Researcher: The target is a response regulatory domain-containing protein from Salibaculum, possibly just one domain of it: MFNVFDGPDAKCIILSSRPFVLDSLRDLLEQNEAELVQVTDYTALDRTLRCDPEVNFVIIDLDSFDSVISQFESLSRMRVAHCDRPTILLSEEFETDEFGTHRKMLGDISLRVPVLHASLEIALLQAPVNNLEWRKHLDAVPSAPDLAQSAQHEAIGYMHA

The starting minibinder is: NSSLEARELFFDPIFQNEKFRAYMEKAEKESKKASKATQLKYLLKVMQEFFKEKGLDSFFDED

The two are predicted to dock like this:
Amino acid sequence: MFNVFDGPDAKCIILSSRPFVLDSLRDLLEQNEAELVQVTDYTALDRTLRCDPEVNFVIIDLDSFDSVISQFESLSRMRVAHCDRPTILLSEEFETDEFGTHRKMLGDISLRVPVLHASLEIALLQAPVNNLEWRKHLDAVPSAPDLAQSAQHEAIGYMHA
Amino acid sequence: NSSLEARELFFDPIFQNEKFRAYMEKAEKESKKASKATQLKYLLKVMQEFFKEKGLDSFFDED
Repeated sequence: MFNVFDGPDAKCIILSSRPFVLDSLRDLLEQNEAELVQVTDYTALDRTLRCDPEVNFVIIDLDSFDSVISQFESLSRMRVAHCDRPTILLSEEFETDEFGTHRKMLGDISLRVPVLHASLEIALLQAPVNNLEWRKHLDAVPSAPDLAQSAQHEAIGYMHA
Repeated sequence: NSSLEARELFFDPIFQNEKFRAYMEKAEKESKKASKATQLKYLLKVMQEFFKEKGLDSFFDED
């Protein structure tokens, strides 16, 4: 018998204010003996992730907000500051479940809402794998001299400031 | 921790970039009523353009 959470206790944090999504996801995670903690804004998300290294999955319900534009910087900053926390994006507006890395700046997995049990199980197994690829991309981020070189067409000398 | 600091030094200038902020402000005003899927797609394209200018367009490789 296989249980995806048979190792150390899984602890998921979800950023969502929608009862329908929260209730259905909690039901699915409880079937896998996983803990789910809810926050409703990115400030609380960031604080919780800083204080709790045992949270090993982040779930973002993108449809909790009126605008994706308003949350884009916060989500991107979370992905950089907490780059070691596999992140699953949820939205009713995704065309398919996406288990590849094409949205790596924003998340490791994208699941359509309503979330299927099998999709969540696959996501929990695959998200850490995709997260490793995200961290490799962050390790390739240029140093300060490389950033100055990238802006060289404006003026090379004073771009070091 | 030092690699995290280096990453933040890379990304903070992007988020503080005046062209990026102006585009985000314009997009919010003009697409506030657009679907979230449309907004997400638009924002990823904007970010891809900034990363392309920095030689990092592989961050958004969808094939």

Modeller: Every structure and binding outcome here is a prediction, with no measured affinity behind it.

Researcher: The first candidate is Lys54Ile, in the binder's third helix, where the lysine has no lasting contact with the target. How does it fare?

Modeller: Predicted binding is essentially unchanged, so the starting design remains the incumbent. Isoleucine finds no steady partner either, and a hydrophobic side chain presumably gains little unless it is buried.

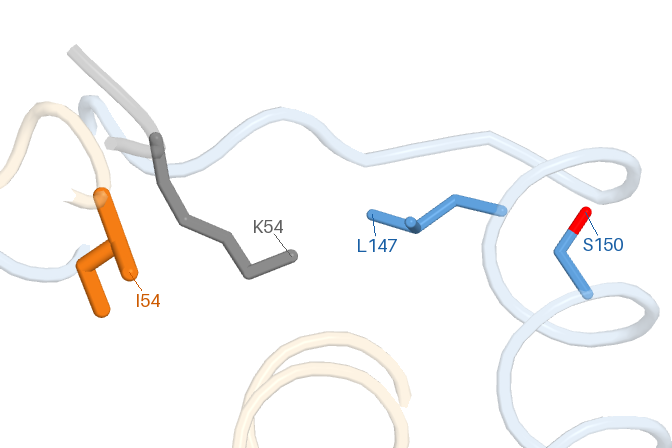
Lys54Ile near target Leu147 and Ser150, with the old side chain gray, the new one orange and target residues blue. Only one of the repeated predictions is pictured each time, with dashes for its possible hydrogen bonds; some don't hold up in repeat predictions, and the text doesn't count them.

Researcher: What about Leu9Pro/Phe59Trp/Phe60Leu? Leu9, in the first helix, has no steady partner. In the fourth helix, Phe59 lies against target Trp134, His137 and Val141, and Phe60 against target Met105.

Modeller: It ranks worse, and its placement on the target is uncertain. Proline could disrupt the helix, tryptophan could be too bulky, or leucine could cover the methionine less well. These effects cannot be separated.

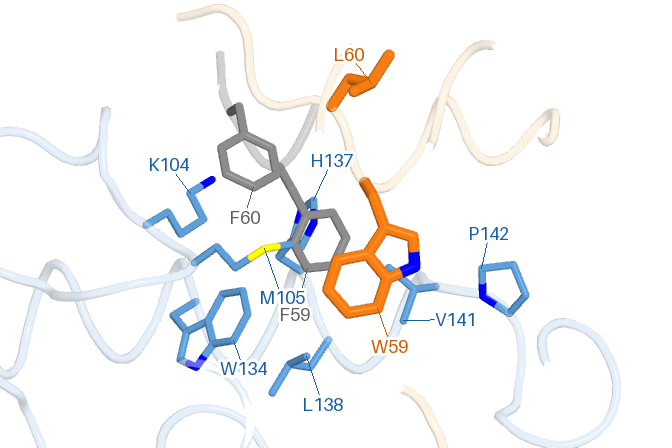
Phe59Trp/Phe60Leu with target Met105, Trp134, His137 and Val141.

Researcher: Take Phe15Gln alone. This first-helix ring rests on target Glu73, Ser76 and Arg77.

Modeller: Predicted binding is reduced, and no reliable bound arrangement emerges. Although those target residues are polar, their side chains offer carbon surface for a ring to cover. Flexible, polar glutamine probably replaces that packing poorly.

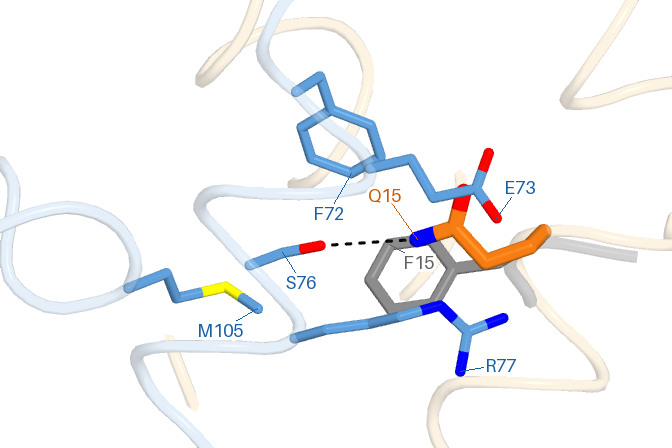
Phe15Gln beside target Glu73, Ser76 and Arg77.

Researcher: And the same edit within Leu4Met/Phe15Gln/Leu43His? Leu4, in the first helix, touches target Ala81, and Leu43, in the third, meets target Phe72.

Modeller: That ranks far worse, again with no dependable placement. Phe15Gln is unfavorable by itself, and polar histidine against the target's phenylalanine may add to the cost, though the methionine could also contribute.

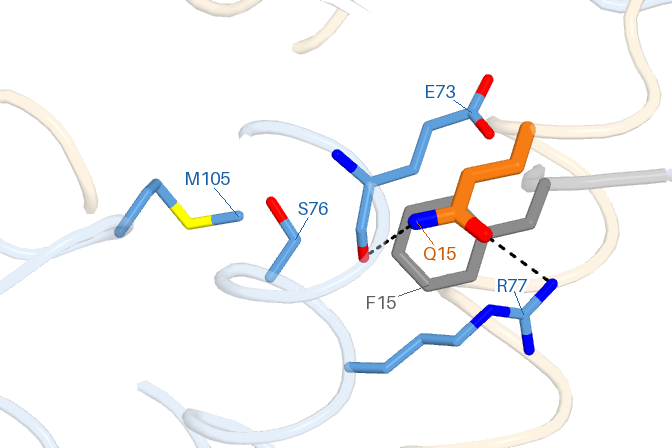
Phe15Gln among target Glu73, Ser76, Arg77 and Met105.

Researcher: Lys54Glu reverses the charge of the lysine that has no steady target partner. What happens?

Modeller: It ranks about level with the incumbent and is not kept. The glutamate reaches target Leu147, and binder Lys36 picks up target Ser67, while binder Gln39 loses its hydrogen bond to that serine. The sign of the charge at position 54 seems to matter little.

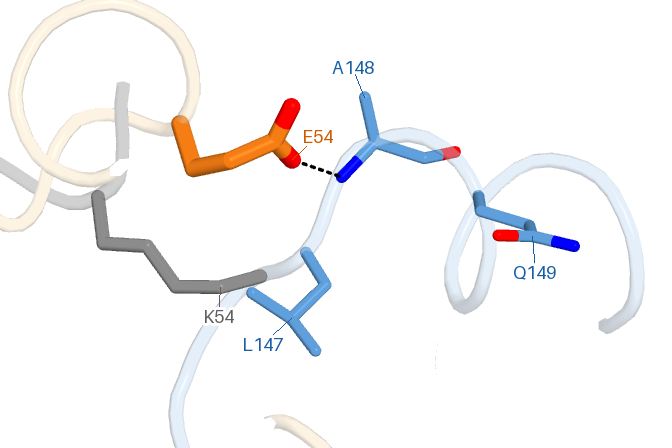
Lys54Glu near target Leu147, Ala148 and Gln149.

Researcher: How about Glu62Gln, in the binder's tail, where the glutamate only grazes target His102?

Modeller: Predicted binding stays about the same, and the incumbent stands. Glutamine has no lasting contact, and binder Gln39 again lets go of target Ser67. Neither that bond nor the tail glutamate's charge looks important in this design.

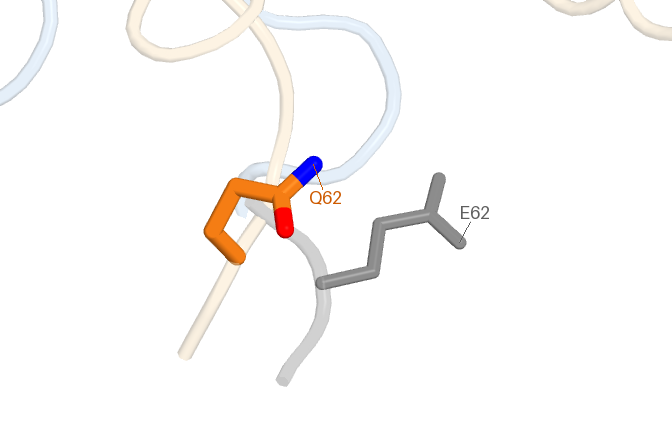
Glu62Gln, with no target residue close enough to be drawn.

Researcher: Next is Glu28Lys/Leu56Gly/Phe59Asn. Glu28, in the second helix, leans on target Ile69. Leu56, in the fourth, has no steady partner, and Phe59 meets target Trp134, His137 and Val141.

Modeller: This is expected to be a weaker binder, and its contacts are too uncertain to read. Asparagine puts a small polar group at a largely hydrophobic patch, glycine may loosen the helix, and lysine reverses a charge. Any of them could be responsible.

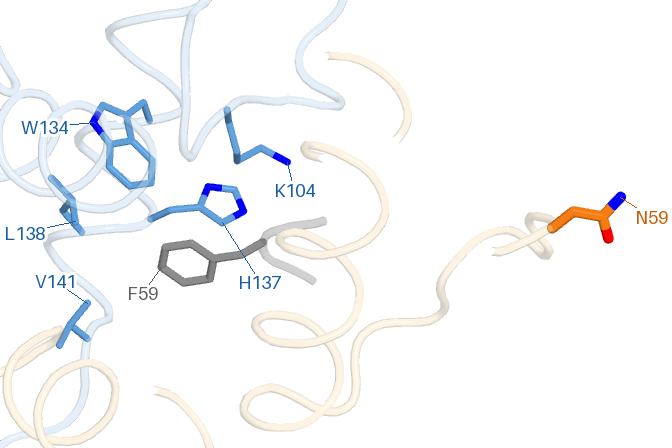
Phe59Asn with target Trp134, His137, Leu138 and Val141.

Researcher: What does Leu44Ile do? That third-helix leucine sits against target Arg103 and Leu106.

Modeller: It leaves predicted binding about where it is, so leucine stays. Isoleucine holds target Arg103 but loses Leu106, and the bond from binder Gln39 to target Ser67 also drops out. The site appears to tolerate a differently branched hydrophobe.

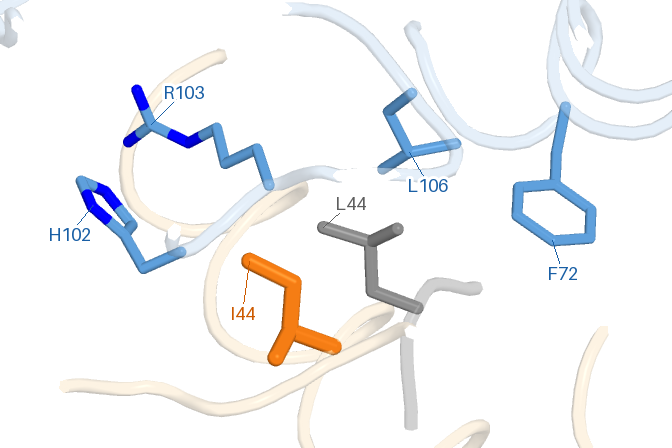
Leu44Ile beside target Arg103 and Leu106.

Researcher: Consider Arg7Ile/Ala37Val/Phe59Ser. Arg7, in the first helix, touches target Leu138 and forms a salt bridge with Asp139. Ala37, in the third, brushes target Glu93, and Phe59 occupies the patch around target Trp134.

Modeller: The candidate ranks worse and has no well-defined position on the target. Isoleucine cannot form the salt bridge, and serine would leave much of the patch uncovered. Both are plausible costs, but neither is isolated from the other or from the valine.

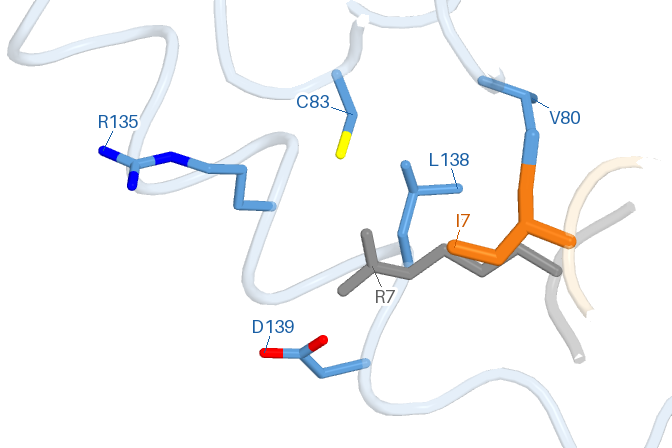
Arg7Ile near target Val80, Leu138 and Asp139.

Researcher: And Glu8Asn? This first-helix glutamate makes only glancing contact with target Val80 and Ala81.

Modeller: There is no real change in predicted binding, and the edit is not carried forward. Asparagine still skims target Val80, while binder Gln39 loses its bond to target Ser67. Position 8 is probably too peripheral here to matter much.

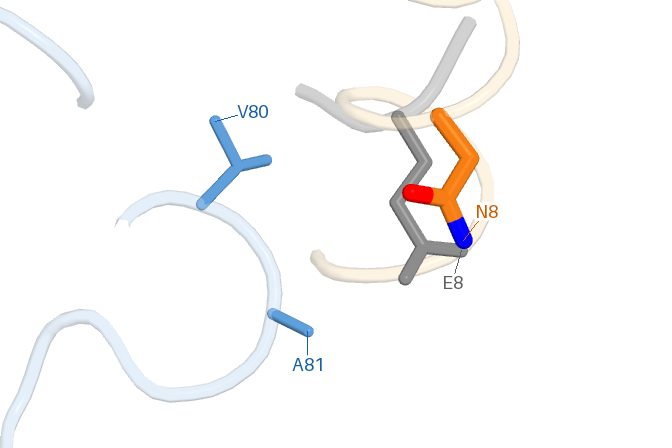
Glu8Asn beside target Val80 and Ala81.

Researcher: Phe11Leu changes a first-helix ring nestled among target Val80, Met105, Leu138 and Val141. How does that rank?

Modeller: About the same, so phenylalanine stays. Leucine touches only target Arg77 and Val80. Binder Arg7 gains target Val80, and binder Ser58 hydrogen-bonds to target His137, while binder Phe15, Phe20 and Gln39 each give up a contact. The rearrangement may roughly balance out.

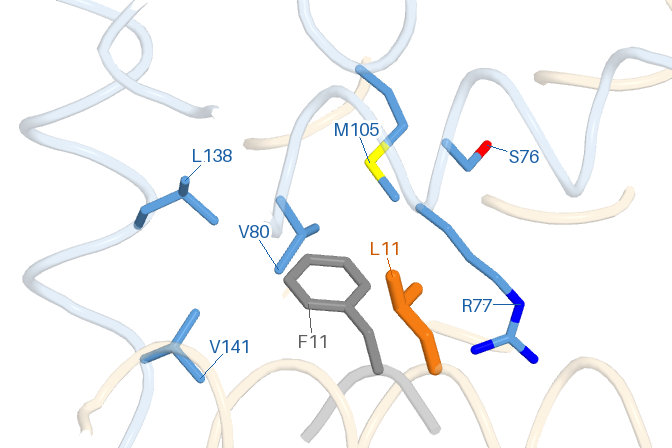
Phe11Leu among target Arg77, Val80, Met105, Leu138 and Val141.

Researcher: What about Lys54His, back at the lysine with no lasting target contact?

Modeller: Predicted binding is effectively unchanged, as is the incumbent. Histidine touches target Leu147 and binder Met47 reaches target Met105, while the bond from binder Gln39 to target Ser67 disappears. With hydrophobic, acidic and aromatic replacements all level, position 54 looks permissive.

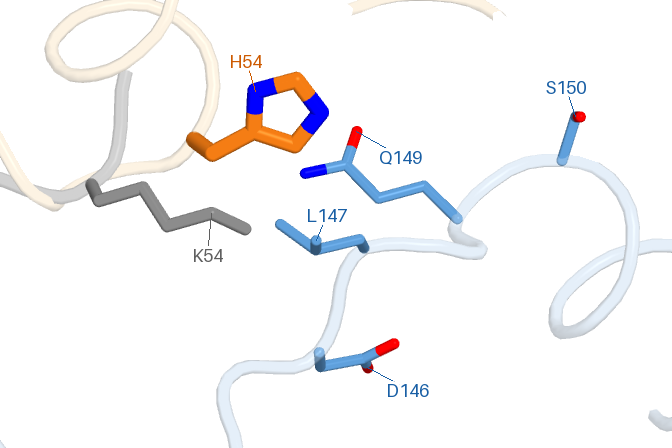
Lys54His near target Asp146, Leu147, Gln149 and Ser150.

Researcher: Now Phe59Leu by itself, replacing the ring against target Trp134, His137 and Val141.

Modeller: Predicted binding is greatly improved, and this becomes the incumbent. Leucine retains those partners and adds target Met105 and Leu138. Binder Arg7 gains target Val80 and binder Phe10 gains target Ser143 and Ala144, although binder Gln39 loses its hydrogen bonds to target Ser67 and the Val68 backbone. A compact, branched side chain probably settles into this hydrophobic site better than a broad, flat ring.

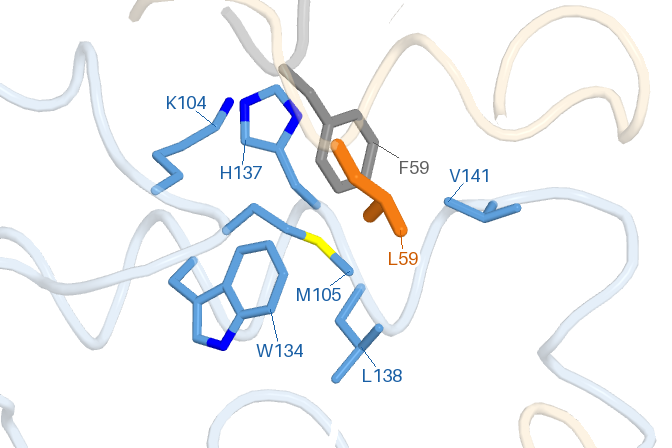
Phe59Leu among target Met105, Trp134, His137, Leu138 and Val141.

Researcher: On that background, what of Met24Leu? The methionine, in the second helix, contacts target Ile69 and Phe72.

Modeller: It is expected to be a stronger binder and takes over as the incumbent, now carrying both new leucines. Leu24 has the same partners, and binder Phe10 loses target Ala144, so the contacts do not explain the gain. Leucine may simply cover the same surface with less flexibility to give up.

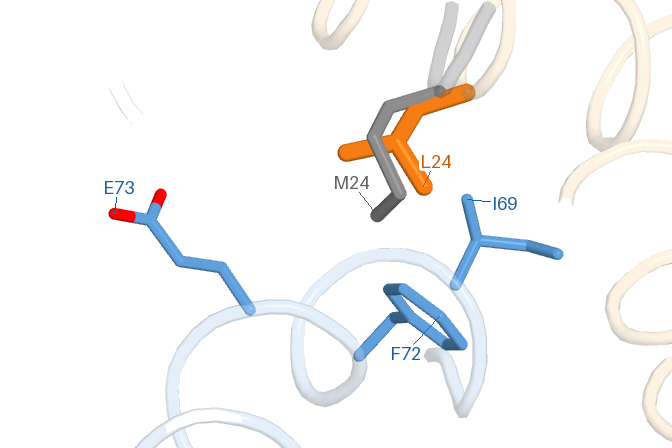
Met24Leu beside target Ile69, Phe72 and Glu73.

Researcher: Then comes Leu24Ile/Ala27Asp/Leu59Tyr. Leu24 meets target Ile69 and Phe72, and Ala27, in the same helix, just brushes Ile69. Leu59 lies among target Met105, Trp134, His137 and Leu138.

Modeller: Predicted binding is sharply reduced, with no trustworthy model of the complex. Tyrosine returns a large ring to a site that favors leucine over phenylalanine, aspartate brings charge near a hydrophobic target residue, and isoleucine suits a helix less well. Their shares are unknown.

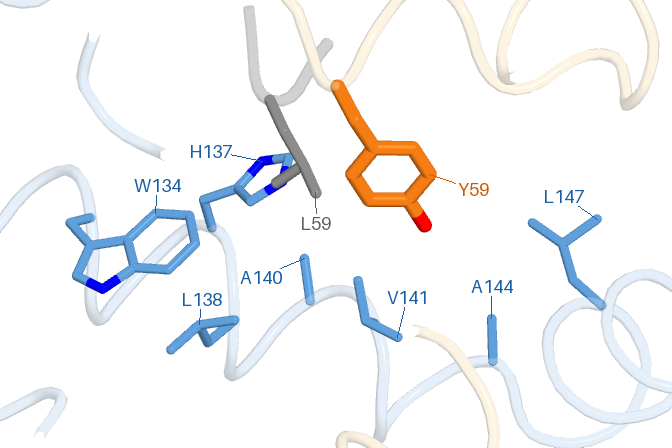
Leu59Tyr with target Trp134, His137, Leu138 and Val141.

Researcher: How does Glu62Ile do? In the present incumbent, this tail glutamate rests against target His102.

Modeller: It ranks much worse. Isoleucine has no steady partner, and binder Phe10, Phe20 and Leu24 lose target Ser143, Glu73 and Ile69, respectively. New hydrogen bonds from binder Gln39 and Leu59 to the target's backbone apparently do not compensate. Since glutamine is tolerated in the starting design, polarity or shape may matter more here than charge, though the backgrounds differ.

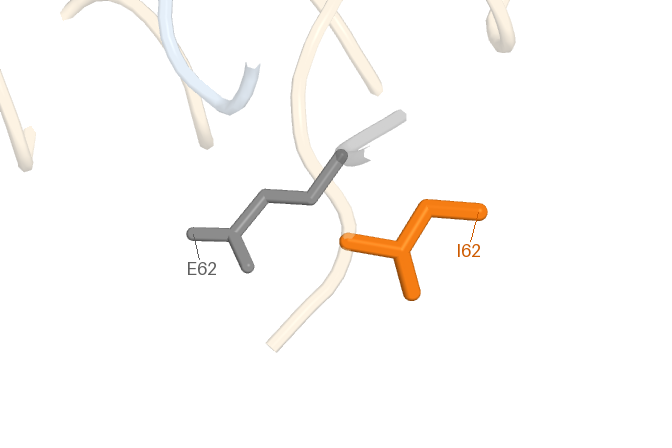
Glu62Ile, shown without target residues because none lies close enough.

Researcher: Ser31Thr adds a methyl group to a second-helix serine that only skims target Ile69. What is the result?

Modeller: It is expected to be a far weaker binder. Threonine still just skims that isoleucine, so the local contacts offer no explanation. Farther away, binder Phe51 loses target Phe72 and binder Asp63 loses a backbone hydrogen bond to target Thr101, while binder Phe15 and Gln39 gain contacts. Branching close to the backbone might disturb how the helices sit, but that is tentative.

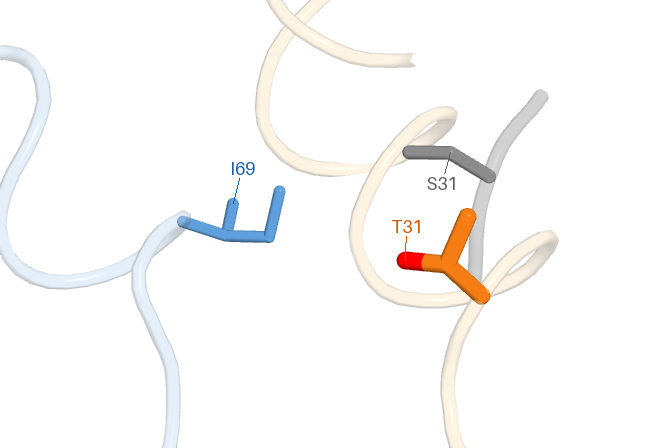
Ser31Thr next to target Ile69.

Researcher: What about Arg7Gln/Glu28Asp/Leu59Val? Arg7 touches target Val80 and Leu138 and pairs with Asp139. Glu28 leans on target Ile69, and Leu59 sits between target Met105, Trp134, His137 and Leu138.

Modeller: It ranks far below the incumbent, and where it would sit is unclear. Every edit shortens a contacting side chain, and glutamine also removes a charge. Lost reach is a reasonable guess, without singling out any one edit.

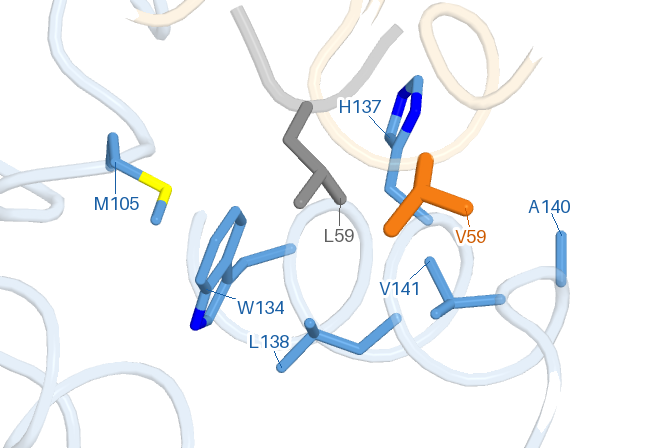
Leu59Val among target Met105, Trp134, His137 and Leu138.

Researcher: And Leu4Val/Asn17Asp/Leu44Phe? Leu4 touches target Ala81, Asn17 is in a loop with no steady target partner, and Leu44 meets target Arg103 and Leu106.

Modeller: Predicted binding is improved, and all three edits enter the incumbent. Val4 contacts target Ala81 and His82, Asp17 stays free of the target, and Phe44 adds target Met105 to the leucine's partners. Binder Arg7 trades its salt bridge for hydrogen bonds to the backbone of target Val80 and Ala81, and binder Lys36 bonds to the backbone of target Phe65. Binder Phe10 and Leu24 lose target Ser143 and Ile69, respectively. The ring at position 44 may fill space that leucine and isoleucine leave open, but the gain belongs to the edits together.

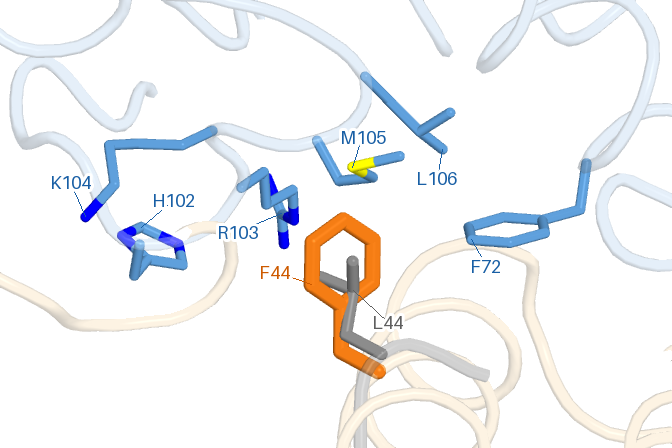
Leu44Phe beside target Arg103, Met105 and Leu106.

Researcher: Which design is best overall?

Modeller: That one, with Leu4Val/Asn17Asp/Met24Leu/Leu44Phe/Phe59Leu relative to the start. It ranks far better than the starting design, and its interface is predicted with confidence. Its sequence is: NSSVEARELFFDPIFQDEKFRAYLEKAEKESKKASKATQLKYLFKVMQEFFKEKGLDSLFDED

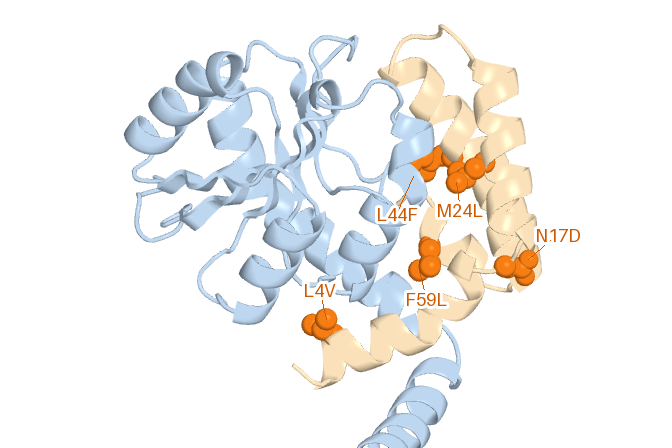
The whole final complex, with the target pale blue, the binder pale orange and the side chains that differ from the start as orange spheres.

Researcher: So what does this target want from a binder?

Modeller: The predictions favor well-fitted hydrophobic side chains. The clearest preferences are leucine at binder position 59, against target Met105, Trp134 and Leu138, leucine at 24, against target Phe72, and phenylalanine at 15, across target Glu73, Ser76 and Arg77. Binder Phe20, Leu43 and Met47 also gather around target Phe72, while binder Phe44, Phe51 and Phe60 cover target Met105, although their individual worth is not established. Binder Phe11 meets target Val80 and Leu138, and leucine is tolerated there.

Around that packing, the model has salt bridges from binder Asp12 to target Arg77, binder Arg21 to target Glu73, and binder Lys36 to target Asp63 and Glu93. Binder Arg7 bonds to the target's backbone, and position 54 appears free to vary.

The predictions argue against glutamine at binder position 15, threonine at 31 and isoleucine at 62, even though the last two sit at the margins. Larger rings and smaller or polar residues at 59 also look unpromising, but that evidence comes only from combined edits.